The starting design is an antibody Fv against a bacterial IS200/IS605 family transposase.

Target sequence: MVLDKNTHSVFSINIHIVFCIKYRRKVLNDTISERLKDIFKKIAPKYDIILTDWEHDTDHIHMLIRMSPKTELSKFINAYKSASSRLIKKDFPSIKSMLWKESFWSRSYLAISVGGAPIEVVKKYIENQGKQR

Starting design: VH: EVQLVESGGGLVQPGGSLRLSCAASGYTFSDGIIHWVRQAPGKGLEWIGGIIPVMGASIFSPKFKGRFTISADTSKNTAYLQMNSLRAEDTAVYYCARSYYLNPFDYWGQGTLVTVSS VL: DIQMTQSPSSLSASVGDRVTITCRASSSSVNIYVHWYQQKPGKAPKLLIYSNNNLQSGVPSRFSGSRSGTDFTLTISSLQPEDFATYYCQQSSLTSFRRTFGQGTKVEIK

The two are predicted to dock like this:
Amino acid sequence: MVLDKNTHSVFSINIHIVFCIKYRRKVLNDTISERLKDIFKKIAPKYDIILTDWEHDTDHIHMLIRMSPKTELSKFINAYKSASSRLIKKDFPSIKSMLWKESFWSRSYLAISVGGAPIEVVKKYIENQGKQR
Amino acid sequence: EVQLVESGGGLVQPGGSLRLSCAASGYTFSDGIIHWVRQAPGKGLEWIGGIIPVMGASIFSPKFKGRFTISADTSKNTAYLQMNSLRAEDTAVYYCARSYYLNPFDYWGQGTLVTVSS
Amino acid sequence: DIQMTQSPSSLSASVGDRVTITCRASSSSVNIYVHWYQQKPGKAPKLLIYSNNNLQSGVPSRFSGSRSGTDFTLTISSLQPEDFATYYCQQSSLTSFRRTFGQGTKVEIK
């Protein structure tokens, strides 16, 4: 059983997240992806988020997470996007020329509840206003 | 009624390329994942990968990453499998199937045969 | 990656027999879900059982599924002539995007 309802404790909320590179610029490789994953794992516990899967292509990343009902997902996403964008450009300066105006992440992202939850949420599209450079 | 219809199969020489189509109808195309599964003659089912159409975001079995790409056109409710550098072992019936993420593949197309032969 | 080892690879049975097919997962995670499909020659697979033990609509009640540890089982309580087919298990998981099929079990007329 994946839900913890029967033991009177926190139930499992599983989310599929997709982040895209701004304008789908093809900047991701295995090395950059591993650094982005390490940053994710460092920040996520502060928000009661556990990363359960990570897959990348050259211009986007798929993540599976588990979170609690108290998790403020949009605050986590803002914190992660901000920190990861700064740290990746610091660690891999050559990618700045591959980016649109050195902007790393697209403002939009996909977050969809998957399995384990009683609610069938087909998709949730959360658009955040970001700063242009 | 949910329908998935594959097309684009046929005979191709080794080293060639082929694009398969999966036309979807009877549901909101952007709400799930379209998967590609193949079955070589007399063999079992093999998952190739899937795509979230609204994001254009695909995931592959490690075996197929690099040679195959998956794309979708939400205006046509169609997913595509682009196969490059084809080999004889790629000869199979290719199916598309739908899921809502971890849910089962509840609807399948009829399959389209790809034969790679010199 | 979660591997699914399906057994037996084939079996011969008579109408009325109880048939059991097993898939063993390489991981004991409680987050693994197994789906079962039936495939007849020249046809696409058809969903029978989803999420271990849920019967798909329109599927006869002689089909059932269960889980014990890493073993996931499809049972046909009384085999019928239309049940001679190949059966596949498939895993999905809350901890992985990837799907894995078992290698299949062919059920043949004895």

Numbering runs sequentially along each chain. Binder residues are marked heavy or light, and all others belong to the target. The structures and binding effects here are computed, not measured.

The Fv sits mainly on the target's strands. In CDR-H2, heavy Ile52, Met55 and Ile59 cover Val18, His62 and Leu110, while the backbone hydrogen-bonds to Arg24 and His62. Heavy Tyr101 lies against His16, Ile112 and Val114. In CDR-L3, light Phe97 packs among several strand residues and light Arg98 forms a salt bridge with Glu55. Each variant is built on the template, the best design so far.

## Light Y33T, S96P and F97S

Light Tyr33 grazes Gly116, and light Ser96 grazes Asp53 and Leu64. Light Phe97 packs against His16, Asp53, Glu55, His62, Met63 and Leu64. Carrying all three substitutions, the complex is predicted to be less stable than the template. Light Pro96 reaches His16, Asp53 and His62, but light Thr33 and Ser97 make no lasting contact. Proline probably cannot replace the lost ring, though the effects are not separable.

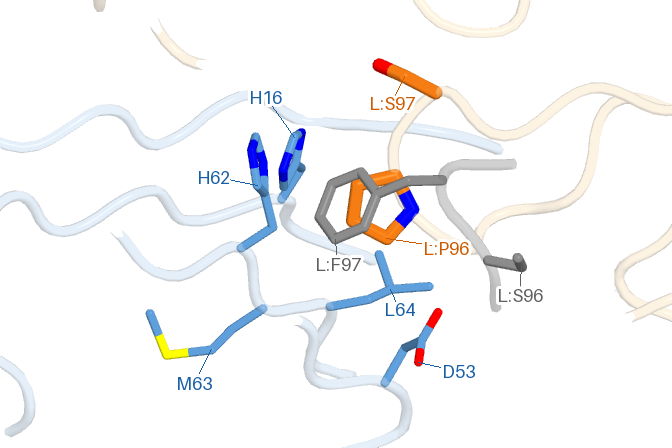
Light F97S and S96P near His16, Asp53 and His62, with the old binder laid onto the new pose, old side chains gray, new ones orange and target residues blue. Throughout, dashed lines are the polar contacts of just the one model drawn; the discussion ignores those that don't recur across predictions.

## Light V30S

This substitution alters light Val30, which brushes Met1 and Val2 from CDR-L1. The predicted grip tightens, and the variant becomes the template. The serine holds no steady contact, so the contacts do not explain the gain.

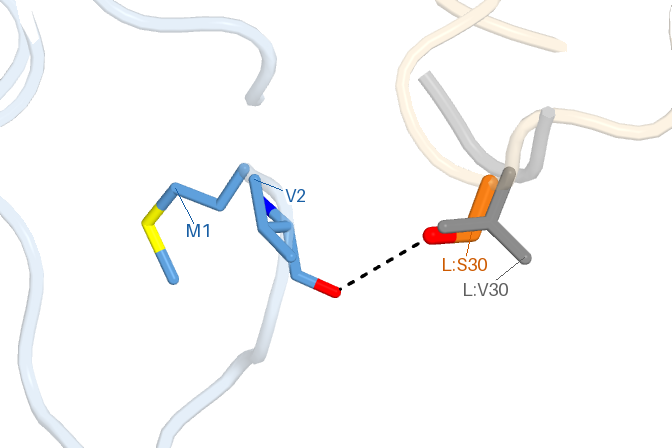
Light V30S beside Met1 and Val2.

## Light T95G

Light Thr95 in CDR-L3 rests against Thr52. For predicted binding, T95G is detrimental. Glycine only skims Thr52, Asp53 and Leu64, although light Phe97 gains Trp54. Lost packing or a looser loop may be the cost in this template.

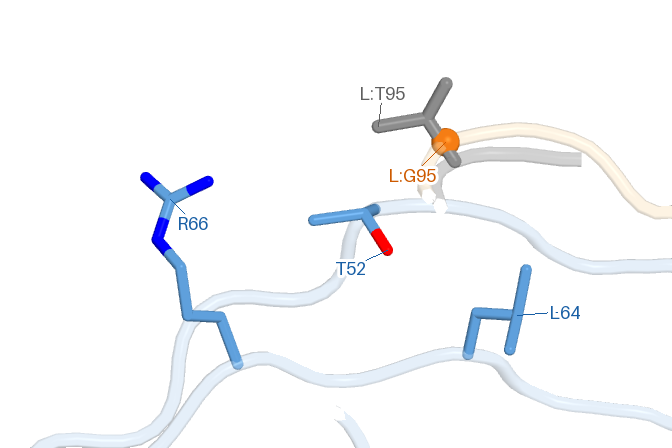
Light T95G near Thr52, Leu64 and Arg66.

## Heavy S30T and M55I, light T95G

Consider these three together. Heavy Ser30 grazes Lys124, heavy Met55 covers Val18, Tyr109 and Leu110, and light Thr95 meets Thr52. The set hurts predicted binding greatly. Heavy Ile55 keeps the methionine's partners and adds Cys20, while heavy Thr30 and light Gly95 contribute little contact. A branched side chain may fit heavy 55 less comfortably, but that is not isolated.

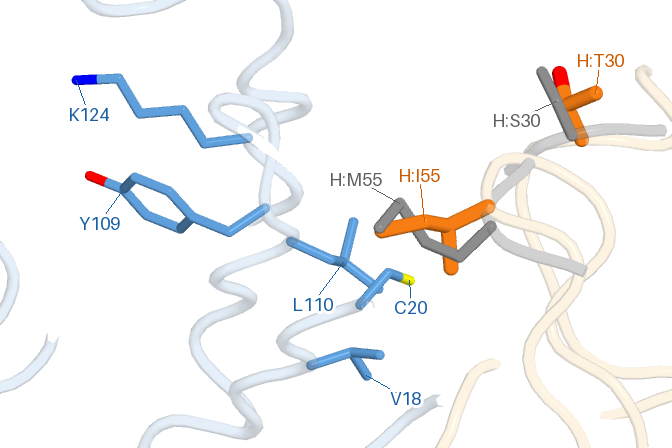
Heavy M55I and S30T with Val18, Cys20, Tyr109, Leu110 and Lys124.

## Heavy A57R, light Y33W and S51G

Heavy Ala57 sits against His60, while light Tyr33 and Ser51 just reach Gly116 and Pro118. With these substitutions, the modelled complex appears far less stable, and its pose is too uncertain to assign contacts. Arginine may crowd the alanine's site, though either light substitution could contribute.

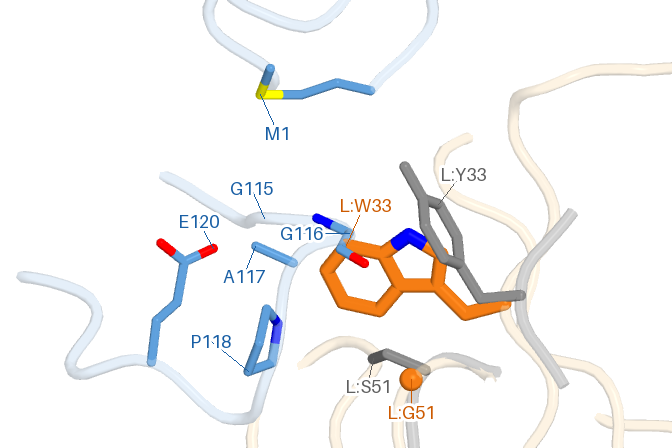
Light Y33W and S51G near Gly115, Gly116 and Pro118, with the variant laid onto the earlier pose.

## Heavy Y100R, light S30D and L94I

Heavy Tyr100 brushes Lys124, and light Ser30 has no steady partner. Light Leu94 packs against Asn14 and Gly116, with a backbone hydrogen bond to Thr52. Changing all three loosens the predicted grip. Neither new charge finds a partner. Light Ile94 meets Asn14 and Gly115 but lacks the hydrogen bond, one possible cost.

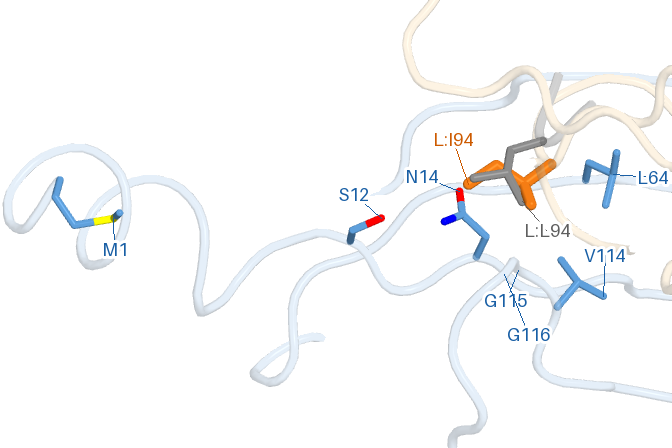
Light L94I among Asn14, Gly115 and Gly116.

## Heavy S30G and I59L, light S30V

Heavy Ser30 grazes Lys124, heavy Ile59 lies on His62, and light Ser30, which reverts to valine, lacks steady contact. The combination is predicted to benefit binding and becomes the template. Heavy Leu59 keeps His62, and neither position 30 engages the target, so the contacts offer no clear cause.

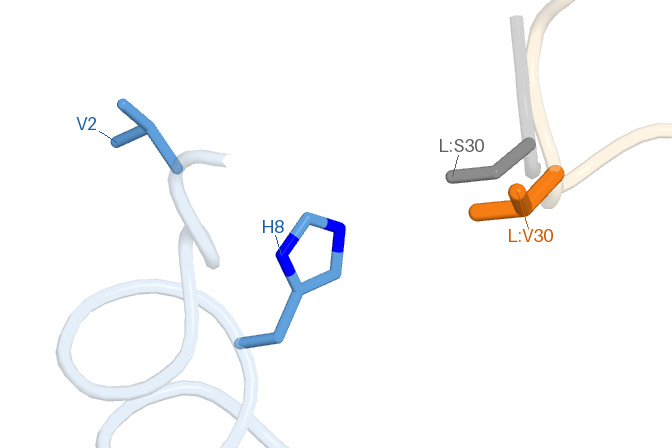
Light S30V near Val2 and His8.

## Heavy Y101W, light L94Y and F97Y

Next come three packing residues: heavy Tyr101 on Leu110 and Ile112, light Leu94 on Asn14 and Gly115, and light Phe97 in its site around His16 and His62. Enlarging them hurts predicted binding severely, and no reliable pose emerges. Combined crowding is plausible, as is the cost of burying a hydroxyl at light 97.

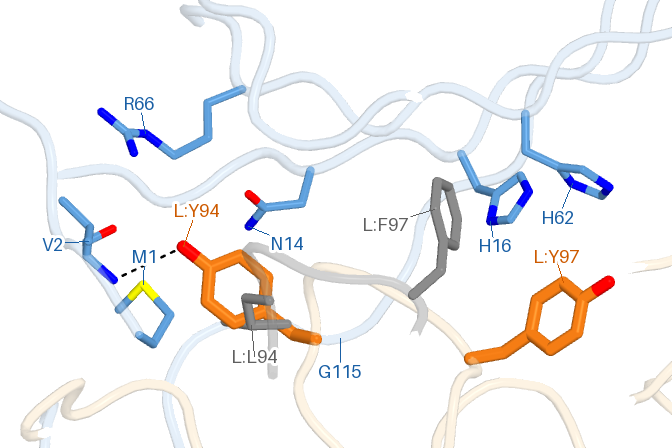
Light L94Y and F97Y near Asn14, His16, His62 and Gly115.

## Heavy G30T and L59I, light T95G

Heavy Gly30 has no steady partner, heavy Leu59 covers His62, and light Thr95 meets Thr52. Carrying these substitutions, the computed complex appears far less stable. Heavy Ile59 packs against Glu55 and His62, heavy Thr30 stays unengaged, and light Gly95 makes only glancing contact. Heavy Ile52 loses His62 and heavy Tyr101 loses Leu110, suggesting that the heavy loops seat less well.

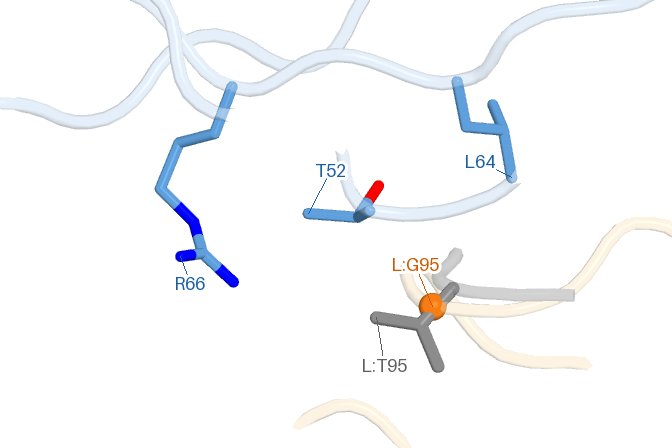
Light T95G with Thr52, Leu64 and Arg66.

## Heavy Y101W

Here only heavy Tyr101, the CDR-H3 residue on Leu110 and Ile112, changes. The predicted grip loosens. Tryptophan keeps both partners and adds Val114, so the contacts do not account for the loss. Tyrosine's shape may simply suit this patch better.

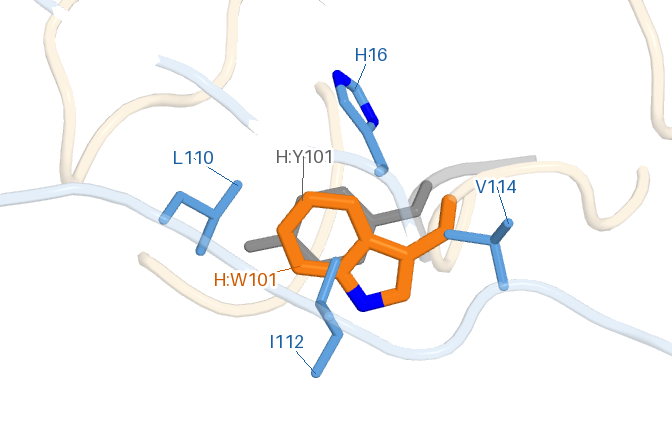
Heavy Y101W against Leu110, Ile112 and Val114.

## Heavy P53T and M55I, light T95G

Heavy Pro53 has no steady contact, heavy Met55 covers Val18, Tyr109 and Leu110, and light Thr95 rests on Thr52. For predicted binding, this set is strongly detrimental. The pose shifts, and packing is lost at heavy Ile55 (Tyr109), heavy Ile52 (His62), heavy Tyr101 (Leu110) and light Leu94 (Asn14). Light Gly95 no longer reaches Thr52. The proline may help shape CDR-H2, though it is not tested alone.

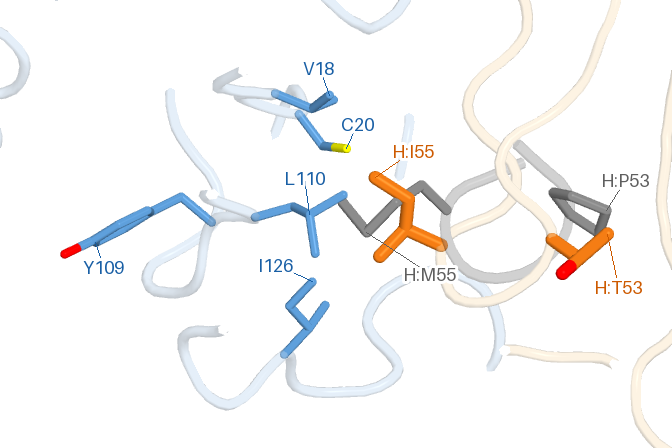
Heavy M55I and P53T near Val18, Tyr109, Leu110 and Ile126.

## Heavy I33M and L59I, light T95G

Now take heavy Ile33, a CDR-H1 residue without steady target contact, together with heavy Leu59 on His62 and light Thr95 on Thr52. These substitutions help predicted binding, and all enter the template. Heavy Ile59 keeps His62, light Gly95 only skims the target, and light Leu94 regains its backbone hydrogen bond to Thr52. Heavy Met33 remains unengaged. The same L59I and T95G fare far worse alongside heavy G30T, so the CDR-H1 context seems to matter, perhaps by positioning neighbouring loops.

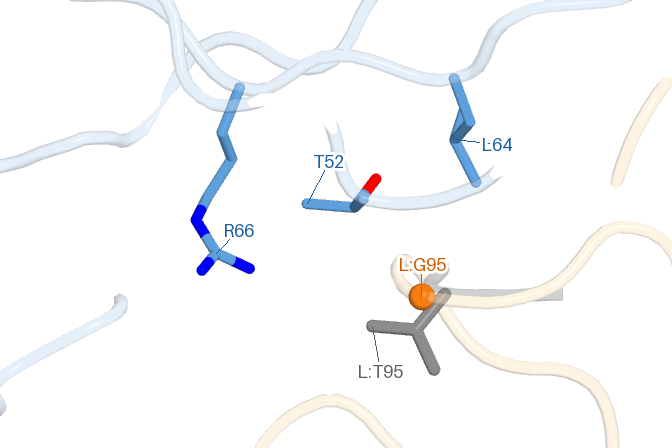
Light T95G beside Thr52, Leu64 and Arg66.

## Light Y33G, L94Q and S96A

Light Tyr33 brushes Val2 and Gly115, and light Ser96 brushes Asp53 and Leu64. Light Leu94 packs against Asn14, Val114 and Gly115 and hydrogen-bonds to Thr52. With all three replaced, the modelled complex appears less stable. Light Gly33 loses contact, light Ala96 behaves like the serine, and light Gln94 reaches only Gly116. Losing the leucine's nonpolar fit is a likely contributor.

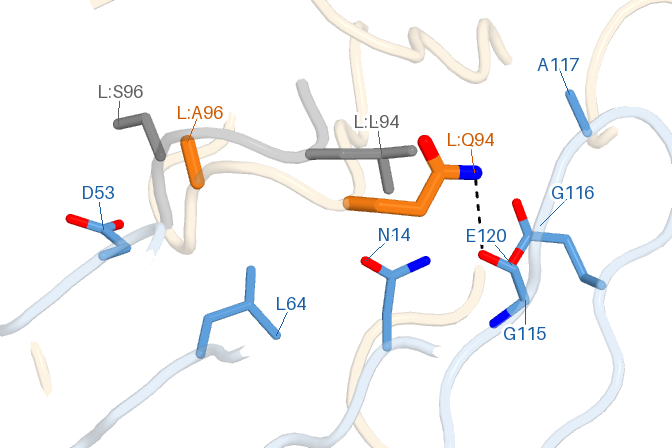
Light L94Q and S96A near Asn14, Asp53, Leu64 and Gly116.

## Heavy I59N

This substitution puts a polar amide in place of heavy Ile59, which lies on His62. The predicted grip loosens greatly. Asparagine only grazes Glu55 and His62. Since isoleucine and leucine both pack here, the histidine ring appears to need nonpolar cover.

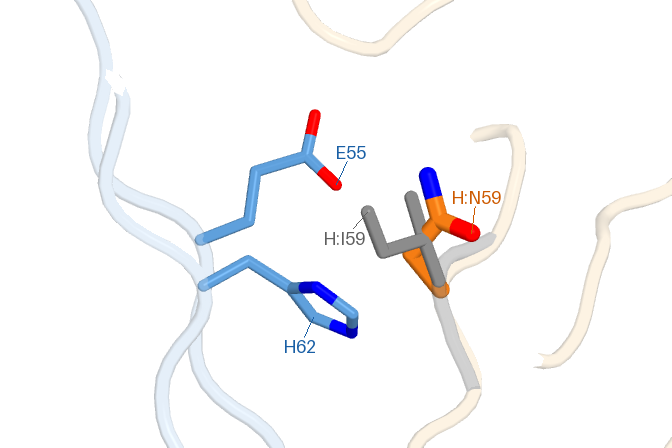
Heavy I59N beside Glu55 and His62.

## Heavy S58G, Y100F and L102T

Heavy Ser58 hydrogen-bonds through the backbone to His60 and His62, heavy Tyr100 grazes Ile112, and heavy Leu102 packs against Leu64 and Val114. For predicted binding, the combination is highly detrimental. Heavy Gly58 keeps both bonds, heavy Phe100 loses contact, and heavy Thr102 retains only Val114. Reduced hydrophobic cover and a more flexible CDR-H2 could both contribute.

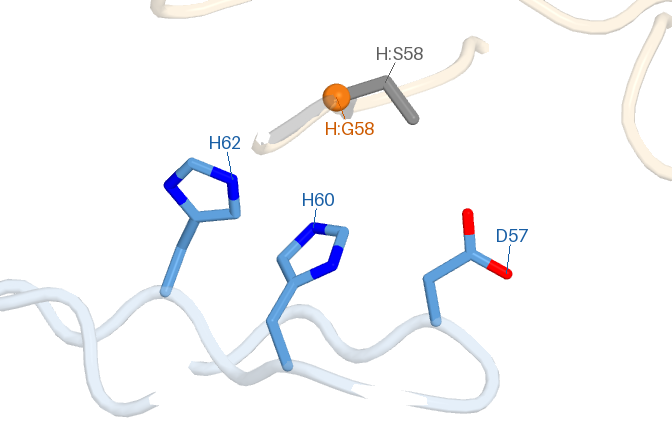
Heavy S58G near Asp57, His60 and His62.

## Heavy S58N and Y101D, light Y33L

Consider heavy Ser58, bonded to His60 and His62, heavy Tyr101, lying on Leu110 and Ile112, and light Tyr33, grazing Val2 and Gly115. Replacing them hurts predicted binding greatly. Heavy Asn58 preserves the backbone bonds, but light Leu33 loses contact and heavy Ile52 leaves His62. Heavy Asp101 hydrogen-bonds to His16 and meets Val114 while abandoning Leu110 and Ile112. A charge probably suits this hydrophobic patch poorly.

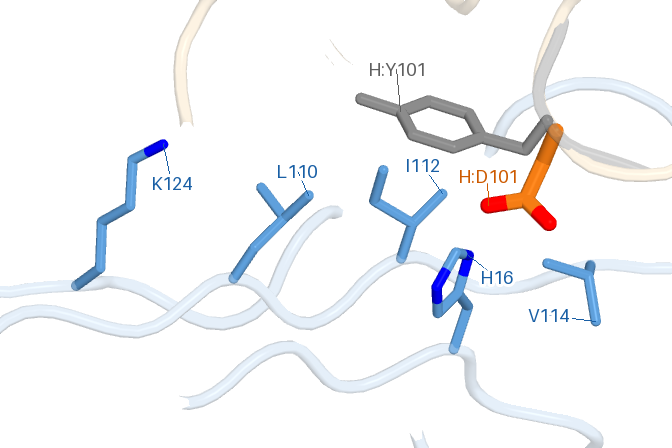
Heavy Y101D among His16, Leu110, Ile112 and Val114.

## What the target wants

The best design is the template established by heavy I33M, heavy L59I and light T95G.

Final design: VH: EVQLVESGGGLVQPGGSLRLSCAASGYTFGDGMIHWVRQAPGKGLEWIGGIIPVMGASIFSPKFKGRFTISADTSKNTAYLQMNSLRAEDTAVYYCARSYYLNPFDYWGQGTLVTVSS VL: DIQMTQSPSSLSASVGDRVTITCRASSSSVNIYVHWYQQKPGKAPKLLIYSNNNLQSGVPSRFSGSRSGTDFTLTISSLQPEDFATYYCQQSSLGSFRRTFGQGTKVEIK

After reversions, it differs from the start by heavy S30G, heavy I33M and light T95G. Its predicted binding is far better and its modelled interface is confident, although none of these three residues packs firmly against the target.

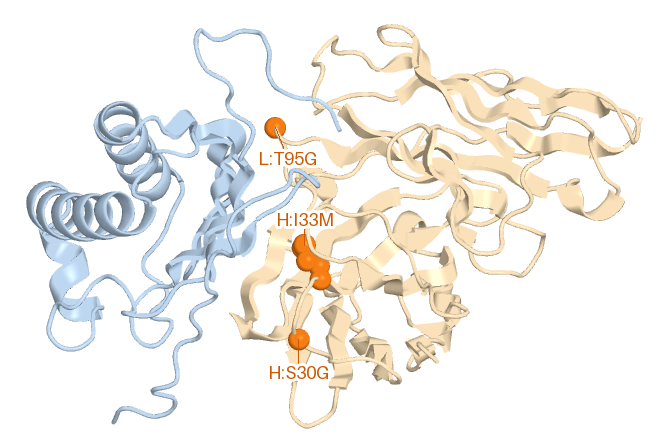
The final complex, target pale blue and binder pale orange, with side chains that differ from the start as orange spheres.

The predictions favor nonpolar cover over the strands. Single substitutions support an aliphatic residue at heavy 59 on His62, and tyrosine over tryptophan at heavy 101 on Leu110 and Ile112. Less directly, the combined variants favor keeping light Phe97, light Leu94, heavy Met55 and heavy Leu102, along with heavy Pro53 and a small heavy Ala57.

The best model also uses CDR-H2 backbone bonds to Arg24, His60 and His62, and salt bridges from light Arg98 to Glu55 and heavy Asp31 to Lys124. The predictions argue against making the packing residues polar or bulkier, even when a new contact appears. They leave most room at the edges, where substitutions such as light T95G must be judged in combination.